Engineer: The target is a Spirochaetota protein containing a tyrosine-specific phosphatase domain: MATFILNKYEAAKFKPTSSGTNVMIRVTSPEDNFLPLEHENDFDDILTLKFYDFTEEQNGLTVFSEQHYDSIINFFQKHKMCDNMIIHCDQGMSRSAGIAVGWFLFKDERSSIYKLYHSGKHMPNRLIVKTFCKMLQKDMTLINKWEKEKLDIFKKQAGL

The starting minibinder is: SEVEKELERLQKEAKAAFKKYEKLQKKGKFSIKEQKKLNKVKKRMLELEEELAEVRKKYKKEKN

Co-folded model of the target and the binder:
Amino acid sequence: MATFILNKYEAAKFKPTSSGTNVMIRVTSPEDNFLPLEHENDFDDILTLKFYDFTEEQNGLTVFSEQHYDSIINFFQKHKMCDNMIIHCDQGMSRSAGIAVGWFLFKDERSSIYKLYHSGKHMPNRLIVKTFCKMLQKDMTLINKWEKEKLDIFKKQAGL
Amino acid sequence: SEVEKELERLQKEAKAAFKKYEKLQKKGKFSIKEQKKLNKVKKRMLELEEELAEVRKKYKKEKN
């Protein structure tokens, strides 16, 4: 079982394995269109969602909500035993990373969350992470610590 | 040395990027354009973190 956190261009080219279950969650902004997938028919299931990468309500703009959470958790339950979970957004940094934290919370894979926050490639969307923790009744203490550690390390490197 | 100059340049850029990130993050409300700007800053911060780690490795080797 592997989890892939991709930007939209990497996702468009992704080749599902010929054996095993390959599923994808696709995220982009409401005004954008998804890039065509080169191998769309080789995926076993695809969930598409559109919301902005905000962490708070923004003048009627679509932000991550409990309705999006419900769609994602139903997808996780349906595909709990998948071989490959592919999650993408536009840059593969924030929205998709937040949903990946949700996936690891759902599977109770704490070490994968630690590695995600320390990867040097992700800054998970906090509204998404907070929603998953609330709805799955998971404590946020370690996630808050790791998020702060990541920022503190950067500040020290910058001489702040 | 050239490595020390590069380290200083990267640290200056990282400081500016973090201050910009912090300012944008604290606004609370911003446009779609501002959110895209914040995401570009976040991405640049991640890149700078990796570049600084690489330059510091070179600095340690230069000292040895």

Where does it sit?

Analyst: Its two helices cover the target's helical stretch around Phe154 and loops bearing Asp53, Met93 and Met123. All structures and effects on binding here are computed, not measured. Mutated residues are the binder's, and the partners they touch are the target's.

Engineer: With the start as the reference, what about Lys36 to Leu, Lys42 to Glu and Glu49 to Gln? Lys36 has no steady partner, Lys42 touches Met93 and Met123, and Glu49 meets Phe154 and salt-bridges Lys150.

Analyst: This ranks better and becomes the reference. Leu36 grazes Phe54, Glu42 keeps Met123, and Gln49 trades the salt bridge for a hydrogen bond to Gln157. Binder Gln35 shifts from Asp53 to Thr55. The new bonds may help, but no mutation is isolated.

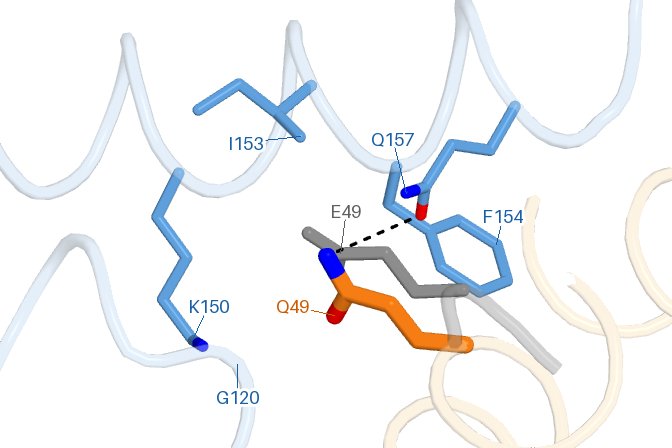
Glu49 to Gln near Lys150 and Gln157, with old side chains gray, new ones orange and the target blue. The close-ups each come from a single predicted structure, whose polar contacts are dashed; a bond that most other predictions lack is treated as absent in the text.

Engineer: Ala14 to Arg, Leu36 to Arg and Gln49 to Glu? Ala14 sits against Phe154 and Ala158, Leu36 grazes Phe54, and Gln49 bonds Gln157.

Analyst: Predicted binding is far weaker. Arg14 reaches Gln157's backbone but leaves Phe154, Arg36 makes only glancing contact, and binder residues 49 and 56 lose their bonds to Gln157. Arginine may crowd alanine's space.

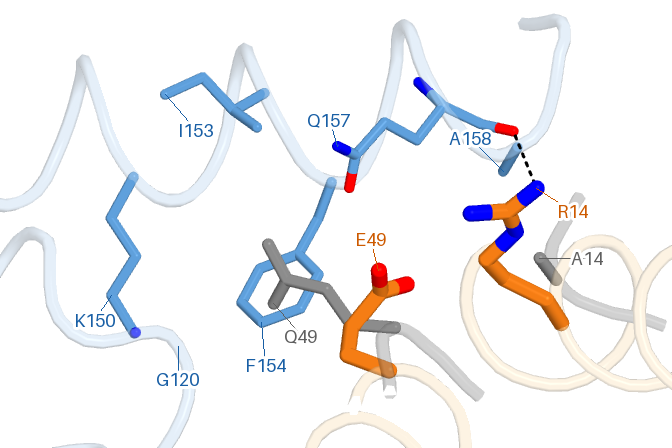
Gln49 to Glu and Ala14 to Arg near Phe154 and Gln157.

Engineer: Phe18 to Met, Leu46 to Phe and Leu48 to Ile? Phe18 and Leu48 flank Phe154, while Leu46 nestles among Met93, Lys121, His122 and Met123.

Analyst: The calculation strongly disfavors them. Met18 and Ile48 still reach Phe154, but Phe46 retains only Met93, suggesting its ring fits that hollow poorly.

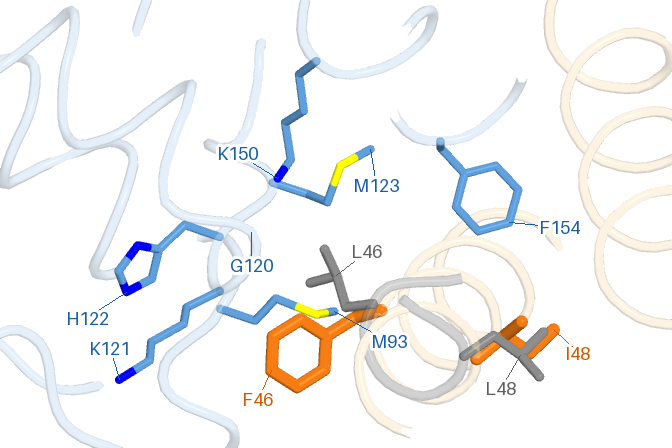
Leu46 to Phe and Leu48 to Ile near Met93, Met123 and Phe154.

Engineer: Ala14 to Ile, Leu36 to Met and Gln49 to Leu? Ala14 and Gln49 border Phe154, and Leu36 lies by Phe54.

Analyst: These rank far worse, with no reliable placement of the binder. Leucine cannot replace Gln49's hydrogen bond, and bulk at 14 is again suspect.

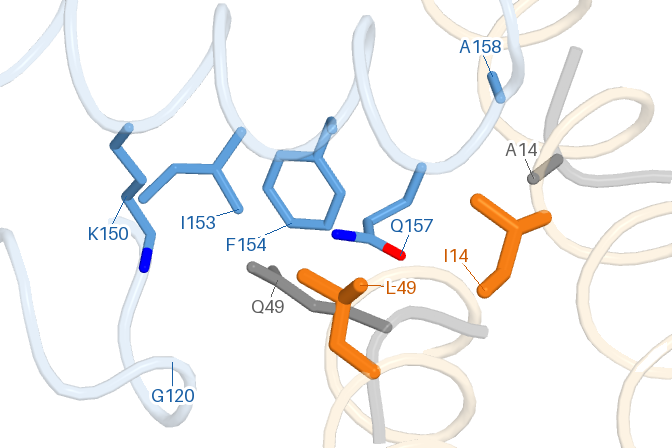
Gln49 to Leu and Ala14 to Ile near Phe154 and Gln157.

Engineer: Ala14 to Lys, Leu46 to Glu and Arg56 to Asn? Ala14 touches Phe154, Leu46 the methionines, and Arg56 bonds Gln157's backbone.

Analyst: The set is predicted to be very harmful, leaving the complex uncertain. Burying a charge between methionines is probably costly, though the other mutations could contribute.

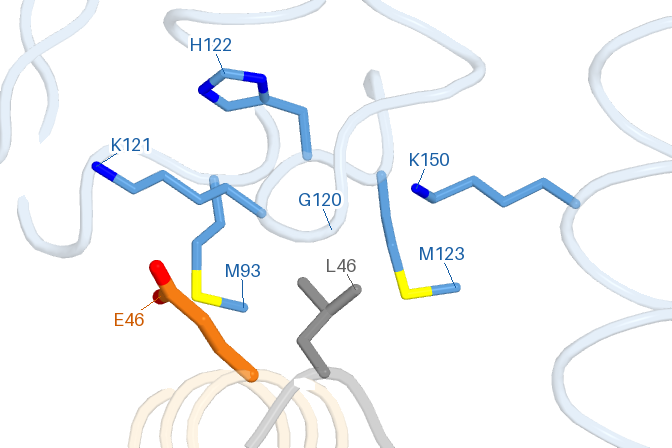
Leu46 to Glu near Met93 and Met123.

Engineer: Tyr21 to His, Gln25 to Met and Lys29 to His? Tyr21 touches Met123 and Leu151, Gln25 has no regular partner, and Lys29, in the binder's loop, brushes Glu56.

Analyst: Predicted binding is stronger, so this becomes the reference. His21 keeps Leu151, Met25 lies against Arg126, and His29 hydrogen-bonds Glu56. Binder Glu42 now salt-bridges Arg126. Engaging that arginine plausibly helps, though credit belongs to the group.

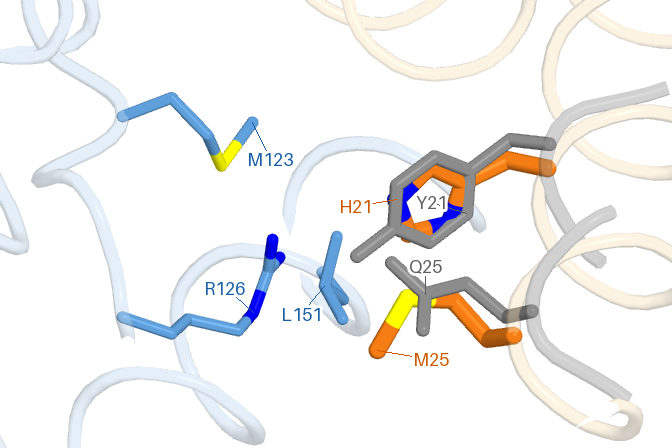
Tyr21 to His and Gln25 to Met near Met123, Arg126 and Leu151.

Engineer: Lys15 to Arg, Phe30 to Leu and Ile32 to Val? Lys15 covers Ala158 through Leu160, Phe30's backbone bonds Glu56 and Gln58, and Ile32 touches Gln58 and Leu61.

Analyst: They are predicted to be neutral, so the reference stays. Arg15 bonds Ala158's backbone, while binder Gln49 loses its hydrogen bond. Val32 keeps its neighbors and Leu30 the backbone bonds, which apparently need no ring.

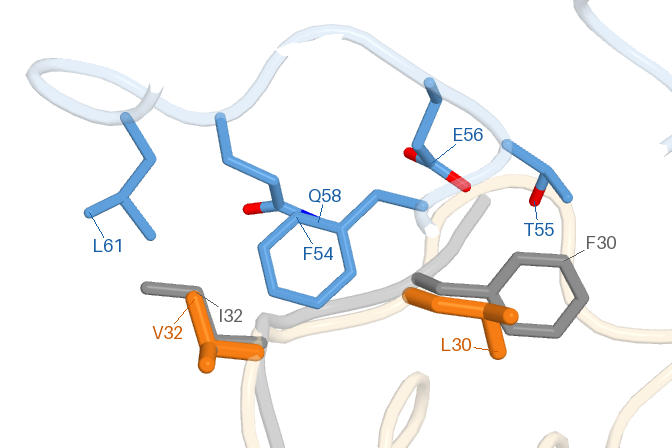
Phe30 to Leu and Ile32 to Val near Glu56, Gln58 and Leu61.

Engineer: Gln11 to Trp, Lys15 to Tyr and Leu52 to Glu? Gln11 grazes Gln157, Lys15 touches Leu160, and Leu52 rests on Gln157.

Analyst: This ranks far worse and yields no trustworthy pose. Large rings and a new charge may disrupt packing around the target's tail.

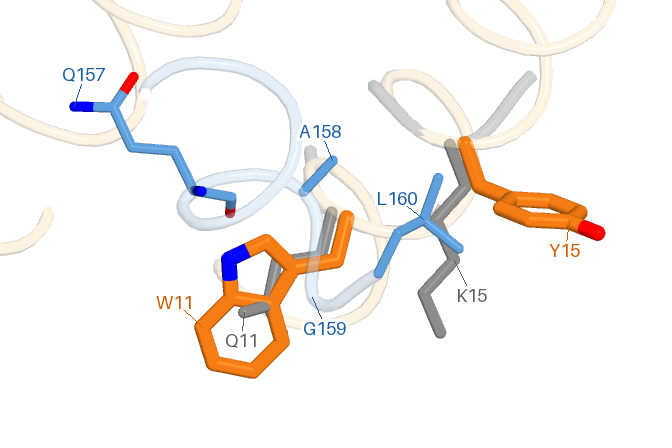
Lys15 to Tyr and Gln11 to Trp, overlaid on the earlier pose near Gln157 and Leu160.

Engineer: Lys15 to Arg and Phe30 to Leu again, with Gln35 to Glu? Gln35 touches Phe54 and hydrogen-bonds Thr55.

Analyst: The ranking is essentially unchanged. Glu35 preserves the Thr55 bonds and adds one to Glu56's backbone, perhaps offsetting repulsion from that residue's negative charge.

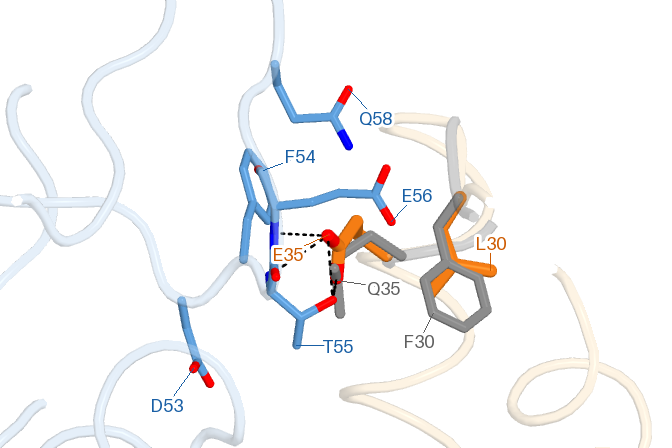
Gln35 to Glu and Phe30 to Leu near Thr55 and Glu56.

Engineer: Phe18 to Trp, Asn39 to Tyr and Glu42 to Gln? Phe18 touches Phe154, Lys155 and Leu160, Asn39 bonds Asp53's backbone, and Glu42 pairs with Arg126.

Analyst: Predicted binding is much weaker. Trp18 keeps those partners, but Tyr39 swaps its bond for contact with Met93, and Gln42 cannot form the salt bridge. Those polar losses may explain it.

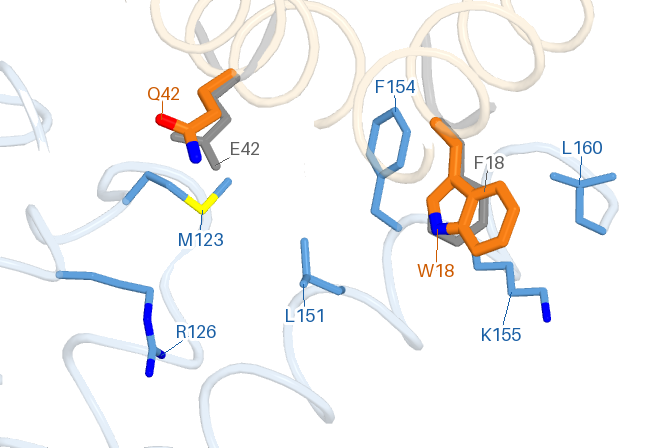
Phe18 to Trp and Glu42 to Gln near Phe154 and Arg126.

Engineer: Phe18 to Glu, His29 to Tyr and Glu42 to Leu? Their present partners include Phe154, Glu56 and Arg126, respectively.

Analyst: They are strongly disfavored, with no dependable pose. Glu18 would put charge on a greasy patch, and Leu42 would forfeit the salt bridge.

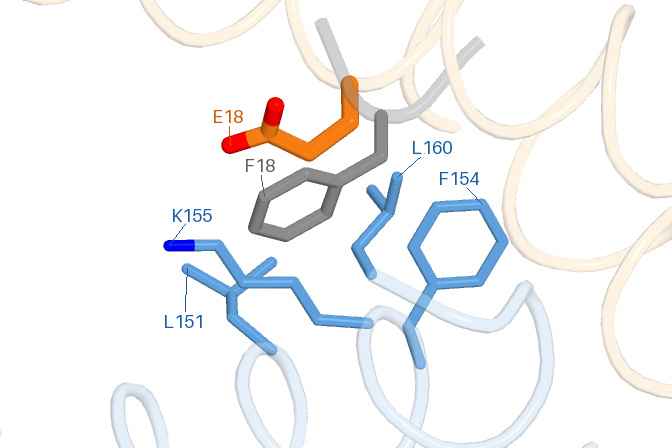
Phe18 to Glu near Phe154 and Leu160.

Engineer: Phe18 to His, Phe30 to Trp and Gln35 to Arg? These currently engage Phe154, Glu56 and Thr55, respectively.

Analyst: The calculation finds them highly deleterious. His18 keeps its neighbors, but Trp30 loses the backbone bonds. Arg35 abandons Thr55 for Asp53 and approaches Arg126, probably meeting repulsion.

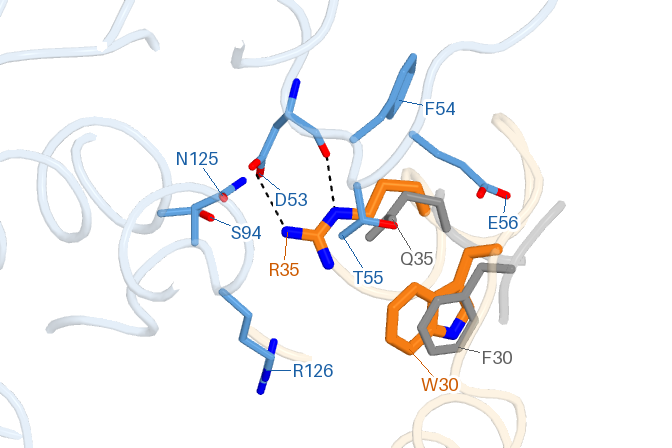
Gln35 to Arg and Phe30 to Trp near Asp53, Thr55 and Arg126.

Engineer: His29 to Lys, Ile32 to Leu and Lys43 to Met? His29 bonds Glu56, Ile32 touches Leu61, and Lys43 meets Gln91 and Met93.

Analyst: These are predicted to be harmless, without displacing the reference. Lys29 loses the bond, Met43 keeps its partners, and Leu32 gains Phe54 and a backbone bond to Gln58, possibly compensating.

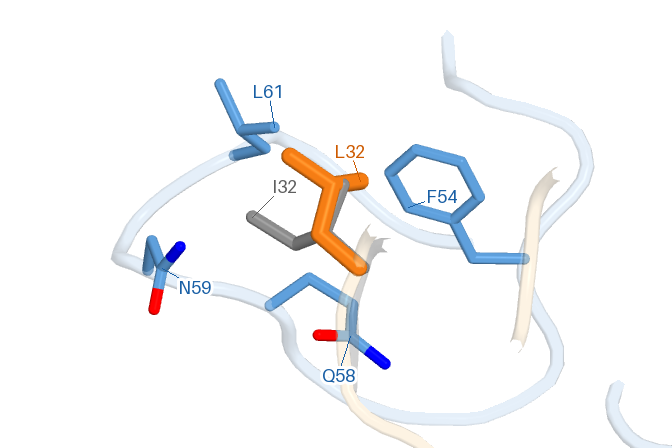
Ile32 to Leu near Phe54, Gln58 and Leu61.

Engineer: Lys19 to Tyr, His21 to Phe and Gln35 to Tyr? Lys19 skims Leu160, His21 touches Leu151, and Gln35 holds Thr55.

Analyst: The design ranks far worse. Tyr19 rests on Leu160 and Phe21 adds Met123, but Tyr35 loses the bond to Thr55's backbone, and binder Phe30 lets go of Glu56. The ring at 35 may push the loops apart.

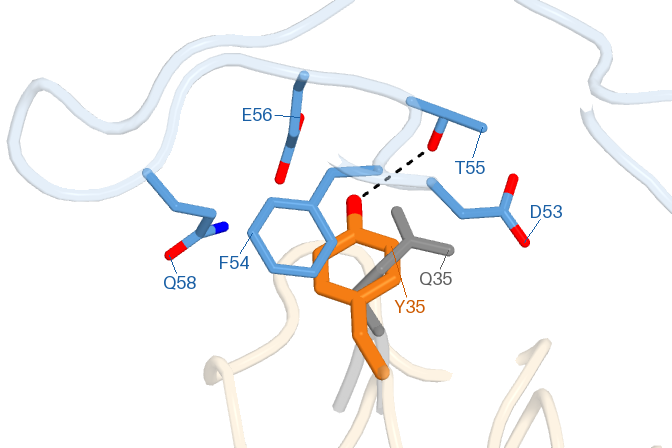
Gln35 to Tyr near Thr55 and Glu56.

Engineer: Phe18 to Met, Phe30 to Ile and Ser31 to Asn? Phe18 lies on Phe154, Phe30 bonds Glu56 and Gln58, and Ser31 brushes Gln58.

Analyst: Predicted binding holds steady, as do most contacts, and the reference stays. Methionine seems an adequate hydrophobic substitute at 18, which points to Phe46 or Ile48 in the earlier trial containing Met18.

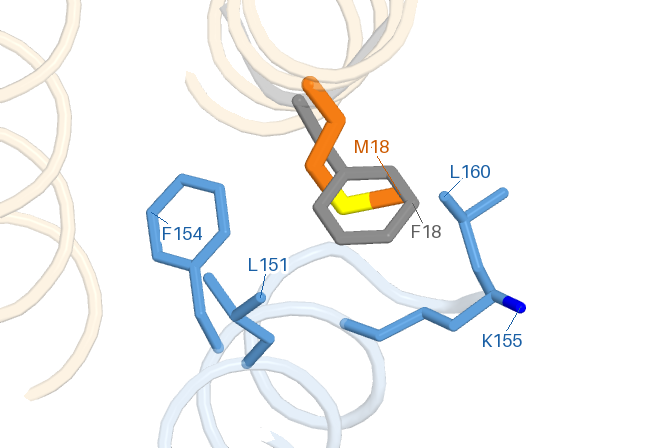
Phe18 to Met near Phe154, Lys155 and Leu160.

Engineer: Glu42 to Leu, Met45 to Leu and Leu46 to Gln? Glu42 pairs with Arg126, Met45 touches Phe154, and Leu46 fills the hollow by Met93.

Analyst: This is heavily disfavored, and the binder's position becomes uncertain. Losing the salt bridge while making the hollow's occupant polar is a plausible cause.

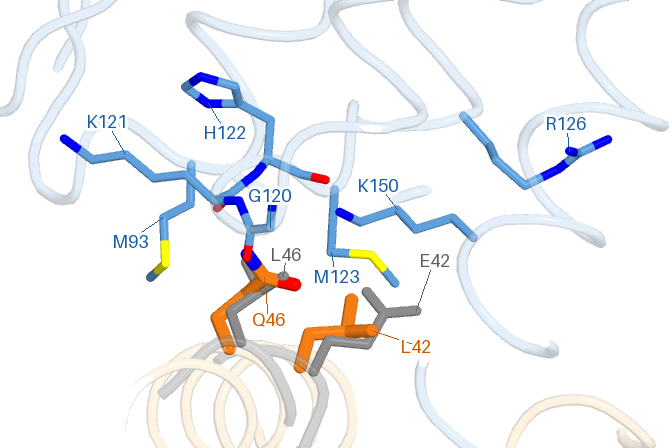
Leu46 to Gln and Glu42 to Leu near Met93, Met123 and Arg126.

Engineer: Gln11 to Ala, Met25 to Ala and Gln35 to Arg? Gln11 skims Gln157, Met25 covers Arg126, and Gln35 bonds Thr55.

Analyst: Predicted binding is far weaker, without a credible pose. Ala25 is probably too short to reach Arg126, and Arg35 again accompanies a steep drop.

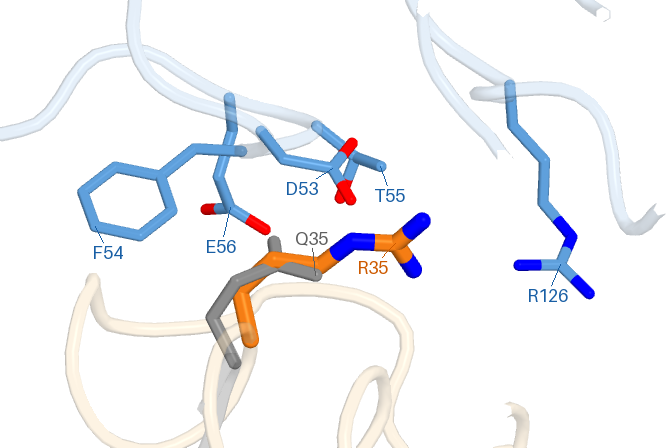
Gln35 to Arg, overlaid on the earlier pose near Thr55 and Arg126.

Engineer: His29 to Asn, Ile32 to Tyr and Leu36 to Ile? His29 bonds Glu56, Ile32 touches Gln58 and Leu61, and Leu36 grazes Phe54.

Analyst: They rank level with the reference, which stays. Asn29 bonds Glu56 through its backbone, and Tyr32 and Ile36 both lean on Phe54. Position 32 appears roomy.

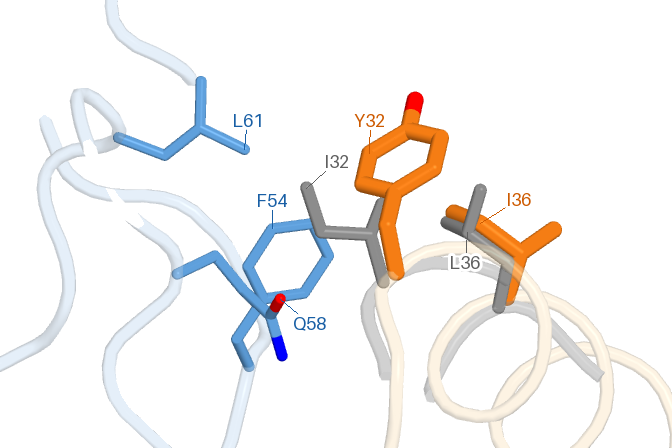
Ile32 to Tyr and Leu36 to Ile near Phe54 and Leu61.

Engineer: Which design is best overall?

Analyst: The one carrying His21, Met25, His29, Leu36, Glu42 and Gln49, which ranks better than the start and has a confidently modelled interface: SEVEKELERLQKEAKAAFKKHEKLMKKGHFSIKEQLKLNKVEKRMLELQEELAEVRKKYKKEKN

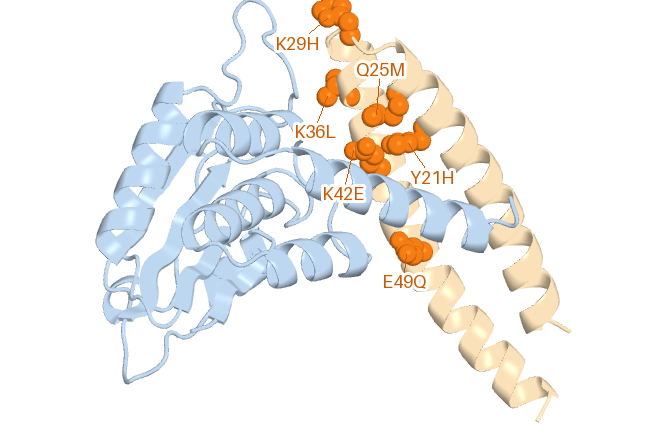
The final complex, target pale blue and binder pale orange, with side chains differing from the start as orange spheres.

Engineer: What does this target want from a binder?

Analyst: Mutations come in groups, so individual preferences are inferences. The predictions favor small Ala14 and hydrophobic Phe or Met at 18 against the target's Phe154, with Leu46 between its Met93 and Met123. They favor Glu42 and Met25 at Arg126, Gln or Glu at 35 for Thr55, Asn39 for Asp53's backbone, and Gln49 and Arg56 around Gln157. Binder positions 29 and 32 tolerate variety, and 30 accepts Leu or Ile. They disfavor designs with bulk at 14, charge at 18, Arg or Tyr at 35, no acid at 42, or polar or aromatic residues at 46.